Designing a minibinder against a BclA C-terminal domain-containing protein from Caloramator

Target sequence: MTCNKCMGDNYFDWCFKWLCKEEEIENGNGNGQVPTCDAGYIYRLEGSDFVDFDEGSAIEFQGAVLRGGIGFQASSPTDITISSPGLYKVTFYLNCQSRSIVGLQLVVNNTPQPVLPQYTYKNNAASQFIYGQALIEITAPNTILRIFVLKDVTLDKTQQNEPQSVNASVLIKKVCQS

Starting binder sequence: DLVGKKVSLQVRRKDGVRESYAAEILSVDGNVVVFRLAADYSKSRKIEGTAEFEVDGELYEAEATVEIKGDIATVRAN

All structures and outcomes here are computed predictions rather than measurements, and real binding may differ.

Round 1. What does E19D+A38I do to the binding of the starting design, the first parent? Result: It is predicted to impair binding. Binder strand position 19 only grazes target A64 and V65 with either acid. The larger loop residue I38 now rests against target Q62, but binder V17 loses its packing on target R67. The new contact apparently does not make up for the cost, which cannot be assigned to either replacement alone. The parent stays.

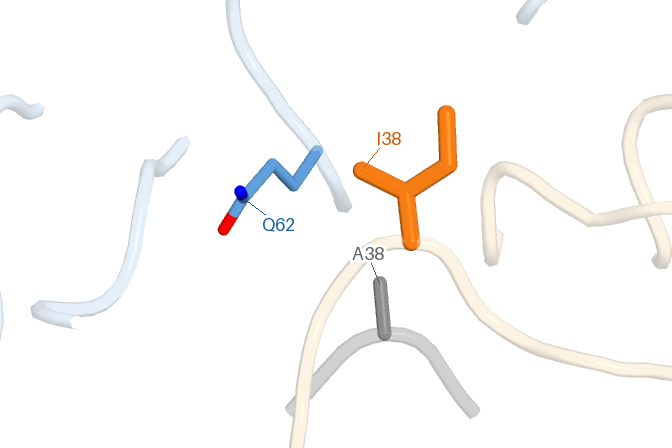
A38I is shown beside target Q62, with the old side chain gray, the new one orange and the target residue blue. Each close-up shows one of several predicted models, with close polar atoms joined by dashes; the text follows the consensus of the predictions, so the two can differ.

Round 2. Does E19Q+A22G+E58D reduce the binder's affinity for the target? Result: Yes, predicted affinity decreases. Binder G22 keeps the strand's backbone hydrogen bond to target Q62 but has no side chain to lay against it. Binder Q19 remains marginal, and D58 loses a faint contact with target N4. The pose shifts, bringing binder A38 and A39 onto target Q62. Lost packing and added flexibility at position 22 are plausible causes, and the parent is kept.

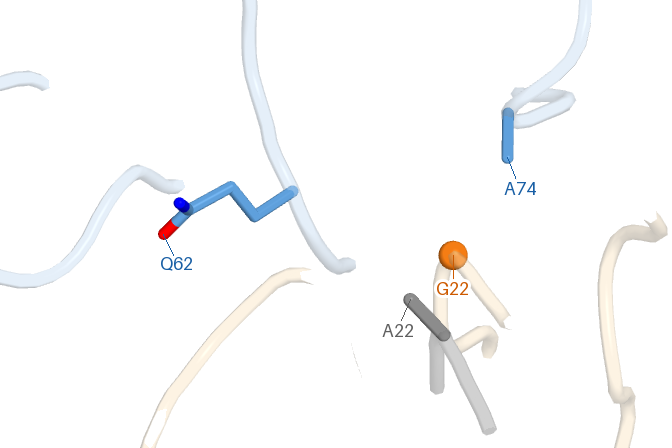
A22G is shown with target Q62 and A74.

Round 3. Does L2W+S20N strengthen or weaken the complex with the target? Result: It is predicted to do neither. Binder W2, in a loop, lies against target Y11 and W14. Binder N20 keeps its strand pairing with target A64 and adds hydrogen bonds to the backbone of target F72 and A74, while binder Q10 loses its bond to F72. The added contacts bring no evident benefit, and neither replacement is retained.

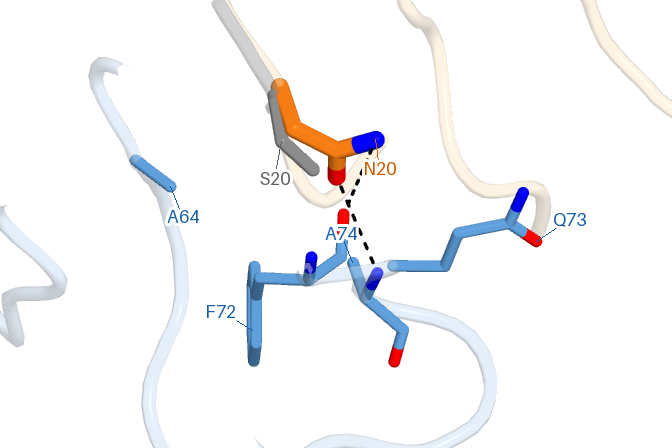
S20N is shown with target A64, F72, Q73 and A74.

Round 4. Is the S8H+A22V variant worse at binding the target than the parent? Result: No, it is predicted to be better. On the binder's first strand, H8 hydrogen bonds to the backbone of target F72, Q73 and A74, where serine bonded only to A74. Binder V22 keeps its hold on target Q62 and also reaches F72, and the pose shifts. Fuller packing around this aromatic residue may explain the gain. The variant becomes the parent.

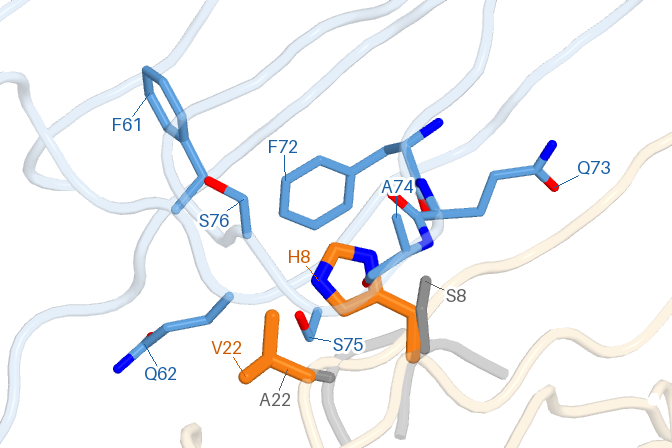
S8H+A22V is shown with target residues including Q62, F72, Q73 and A74.

Round 5. Does the D40S+A77P variant enhance binding to the target? Result: Yes, it enhances predicted binding. Binder loop position 40 bonds to target Q164 through its backbone both before and after. On the binder's last strand, A77 only brushed target W14, whereas P77 sits against target K17 and W18. Binder N31 also gains a backbone hydrogen bond to W18. The compact proline ring probably suits this surface, though its effect is not isolated. Both replacements carry forward.

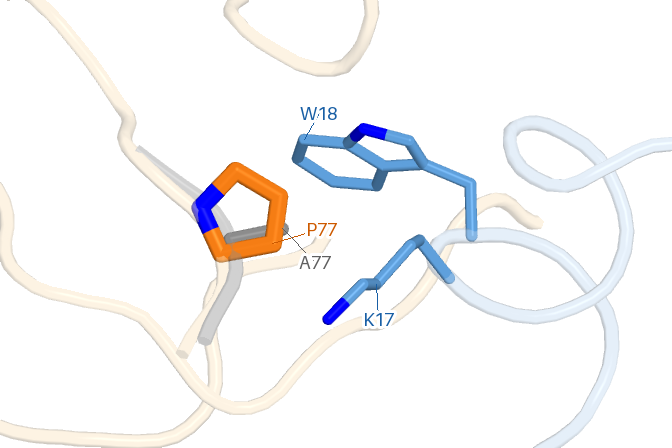
A77P is shown with target K17 and W18, with the old binder laid onto the new pose.

Round 6. What does A39T+P77I do to binding? Result: It is expected to impair binding. Binder T39 keeps the loop's packing on target L45 and Q62 and adds a hydrogen bond to Q62. Binder I77, however, contacts target W14 in place of K17 and W18, and binder N31, V33 and E61 all lose contacts with W18. A looser grip on that tryptophan is the likely cost, and the parent stands.

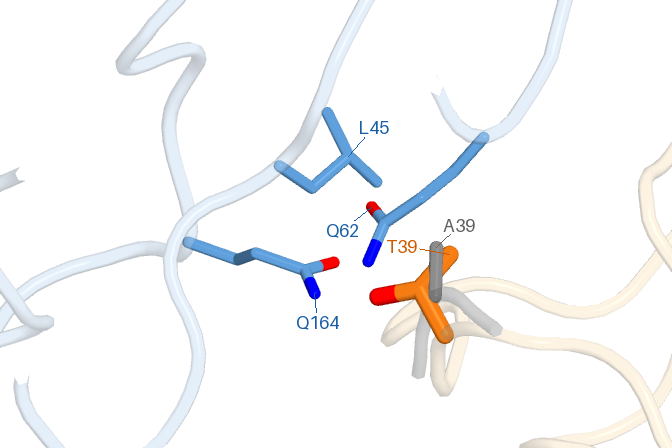
A39T is shown with target L45, Q62 and Q164.

Round 7. Does V17T+E19L+N31D reduce the binder's affinity for the target? Result: No, predicted affinity increases. On the binder's second strand, T17 hydrogen bonds to target R67 where valine simply packed, and L19 gives target V65 a nonpolar partner in place of a barely engaged acid. Binder loop residue D31 trades contacts with target D13 and W14 for a salt bridge to K17, keeping its backbone bond to W18. Each change looks chemically suitable, so any may contribute. All three enter the parent.

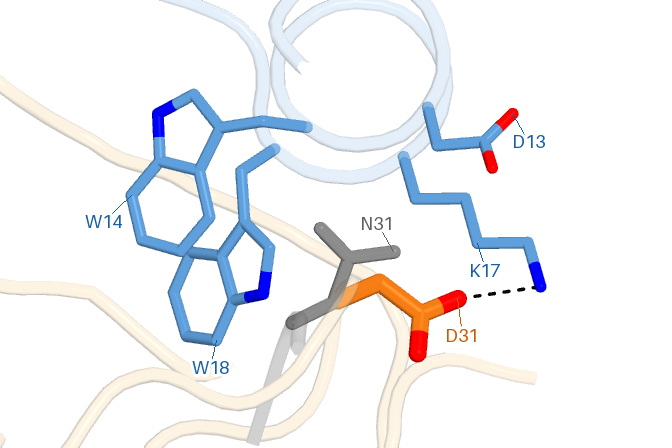
N31D is shown with target D13, W14, K17 and W18.

Round 8. Does R18L+F53E strengthen or weaken the complex? Result: It greatly weakens the modelled complex. Binder L18 still pairs with target L66 but cannot make arginine's hydrogen bonds to the backbone of target G68 and I70. On the binder's fourth strand, F53 lay against target W18, whereas E53 finds no lasting partner. The pose shifts, and binder D31 lets go of target K17 and W18. Either the polar or the aromatic loss could be responsible, and the parent stays.

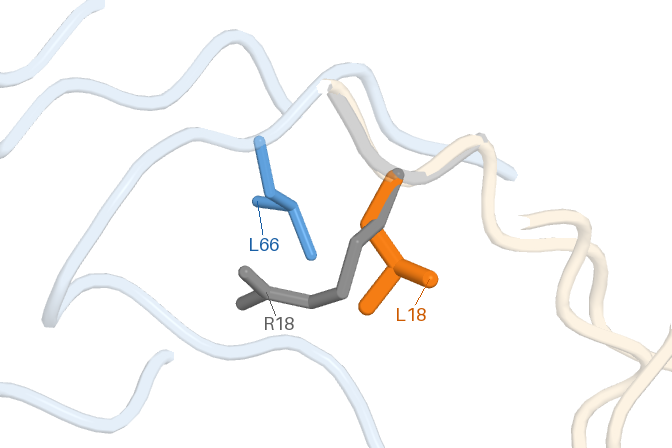
R18L is shown with target L66, with the old binder laid onto the new pose.

Round 9. Is the D15Y+P77E variant worse at binding the target than the parent? Result: Yes, it is predicted to be far worse. In the parent, binder loop residue D15 forms a salt bridge with target R67, and P77 rests on target K17 and W18. The variant cannot be placed reliably, so its contacts are unknown. Removing the charge partner of R67 and putting an acid beside W18 are both plausible causes. Neither replacement is kept.

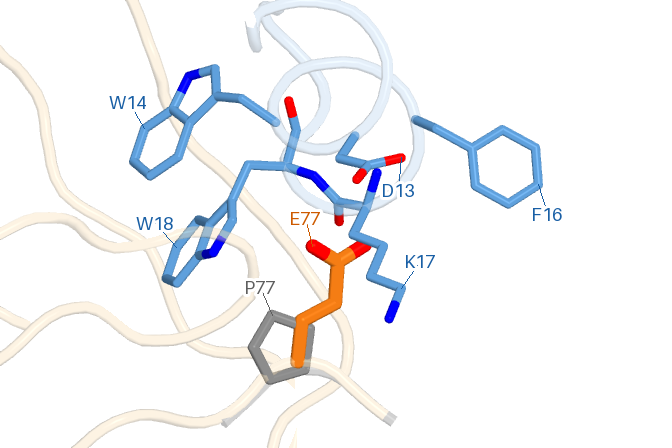
P77E is shown near target W14, K17 and W18, with the variant laid onto the parent's pose.

Round 10. Does the Y21E+P77Q variant enhance binding to the target? Result: No, it sharply reduces predicted binding. Binder strand residue E21 gains a hydrogen bond to target Y43, which tyrosine scarcely reached. Binder Q77 gives up proline's packing on target K17 and W18, and binder L2 and V28 come away from target W14. A flexible polar side chain at position 77 seems a poor match for this aromatic patch. The parent is unchanged.

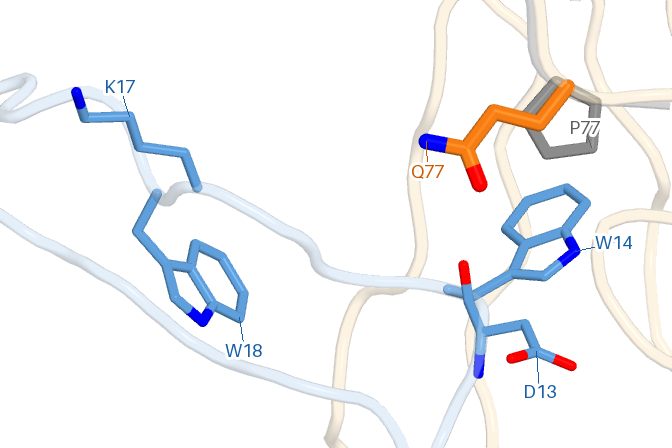
P77Q is shown with target D13, W14, K17 and W18.

Round 11. What does Q10W+V22N do to binding? Result: It is predicted to impair binding severely. In the parent, binder strand residue Q10 only skims target L66, while V22 fits against target Q62 and F72. No dependable pose emerges for the variant. Polar asparagine may suit F72 poorly, or the bulky tryptophan may crowd the interface, but there are no new contacts to settle the matter. The parent stays.

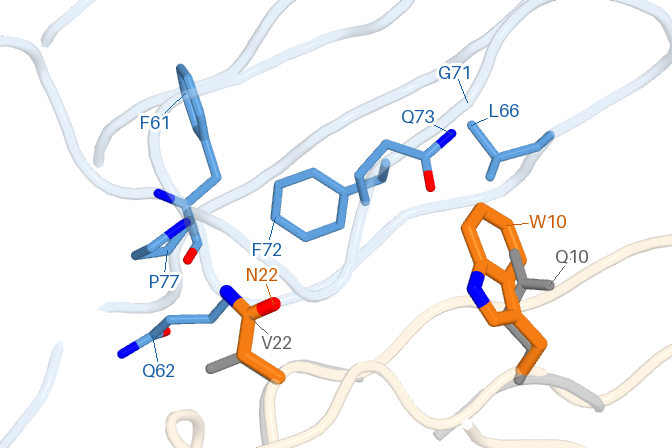
Q10W+V22N is shown near target Q62, L66 and F72, with the variant laid onto the parent's pose.

Round 12. Does L59W+Y60L reduce the binder's affinity for the target? Result: No, predicted affinity holds about steady. On the binder's fifth strand, the marginal L59 becomes a tryptophan that pairs backbones with target K21 and leans on K21 and Q73. Binder L60 keeps contact with target W14 but exchanges W18 for C20, and binder D31 loses its salt bridge to target K17. Gains and losses may cancel, and the parent is retained.

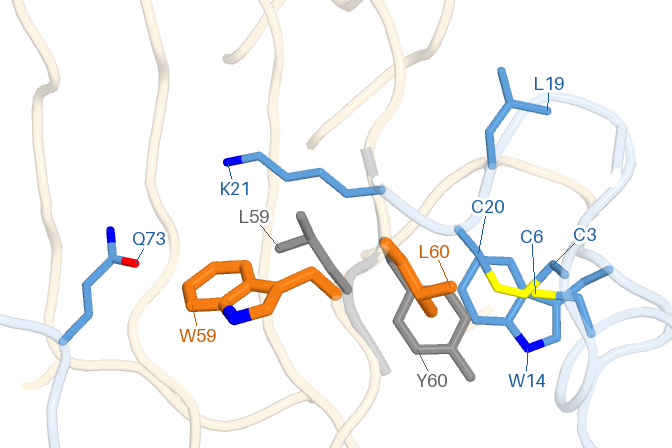
L59W+Y60L is shown with target residues including W14, C20, K21 and Q73.

Round 13. Does V22R+E61V strengthen or weaken the complex? Result: It is expected to weaken it greatly. Binder R22 makes a salt bridge with target E60, but it loses F72 and comes close to the like charge of target R44. Binder V61, on the fifth strand, gives up a salt bridge to target K21 and makes only glancing contacts. A long charged side chain probably fits position 22 badly, although both replacements may contribute. Neither carries forward.

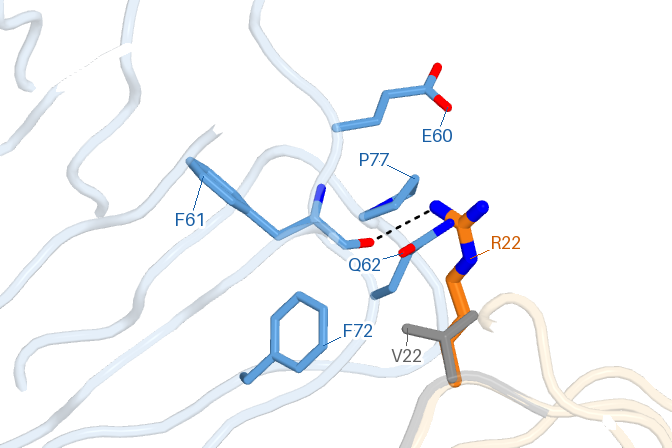
V22R is shown with target E60, F61, Q62, F72 and P77.

Round 14. Is the S20V+S42K+V75A variant worse at binding the target than the parent? Result: No, it is predicted to be roughly equivalent. Binder V20 adds packing on target A64 and L66, loop residue K42 keeps target Q164 while bonding to the backbone of E162, and strand residue A75 still meets target W18. Binder L2 and V28 move from target W14 to F16, and binder D31 loses its salt bridge. The interface appears to absorb these changes, and the parent stays.

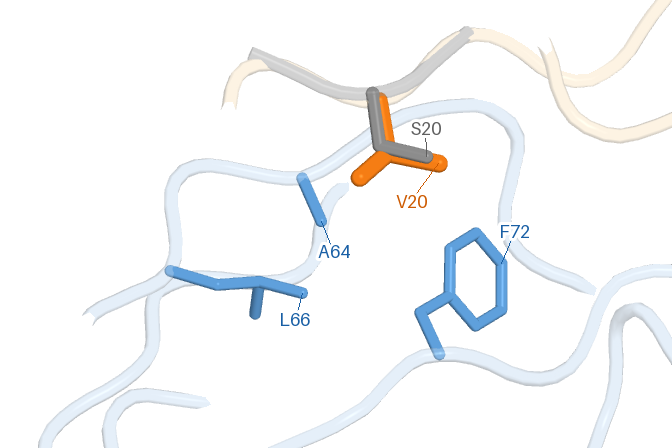
S20V is shown with target A64, L66 and F72.

Round 15. Does the D31E+A39V variant enhance binding to the target? Result: No, it reduces predicted binding. The longer binder E31 still touches target K17 but loses the salt bridge and approaches the like charge of target D13. Binder V39 keeps alanine's partners, yet neighboring A38 loses its contacts with target Q62. Since rounds 12 and 14 lose the same bridge without a net penalty, repulsion or crowding of the loop may matter more. The parent is kept.

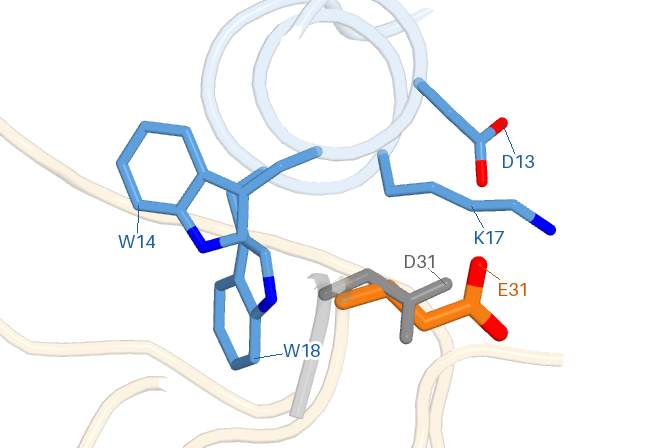
D31E is shown with target D13, W14, K17 and W18.

Round 16. What does E58M+E61D do to binding? Result: It leaves predicted binding about unchanged. On the binder's fifth strand, M58 keeps contact with target K5 and also reaches K21 and E22. Binder D61 loses the salt bridge to target K21, but no longer sits near the acidic target E24 and pairs backbones with target L19. These exchanges seem to balance, which suggests that the K21 bridge is replaceable. The parent stays.

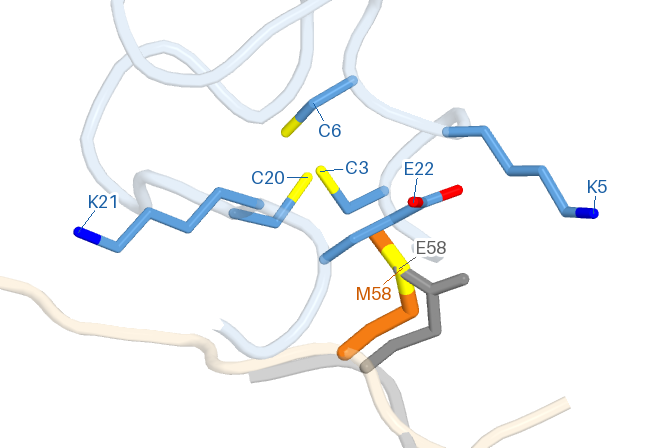
E58M is shown with target residues including K5, K21 and E22.

The best design overall is the parent from round 7. It carries S8H+V17T+E19L+A22V+N31D+D40S+A77P and is predicted to bind far better than the start, with a confidently modelled interface.

Final binder sequence: DLVGKKVHLQVRRKDGTRLSYVAEILSVDGDVVVFRLAASYSKSRKIEGTAEFEVDGELYEAEATVEIKGDIATVRPN

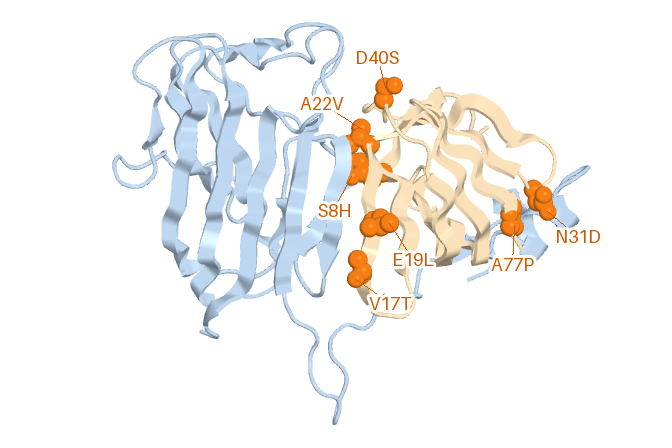
The whole final complex is shown with the target pale blue, the binder pale orange and the side chains that differ from the start as orange spheres.

The predictions favor a binder whose second strand pairs, through the backbone of positions 18, 20 and 22, with target L66, A64 and Q62. Along it, they favor arginine at 18 to reach the target backbone, a nonpolar residue at 19 for target V65, and a compact hydrophobic valine at 22, which joins binder H8 around target F72. Binder D15 and T17 give target R67 an acidic and a polar partner, and the binder loop from 38 to 42 covers target Y43, L45, Q62 and Q164.

They also favor a nonpolar cradle for target W18, built from binder residues including V33, F53, Y60 and P77, with a short acid at binder position 31 beside target K17. Binder positions 20, 42 and 58 to 61 tolerate some variety. The choices to avoid are glycine, asparagine or arginine at 22, isoleucine or a long polar residue at 77, a longer acid at 31, added bulk at 38 or 39, and the joint loss of R18 and F53. Because every replacement is tried alongside others, each of these preferences is an inference.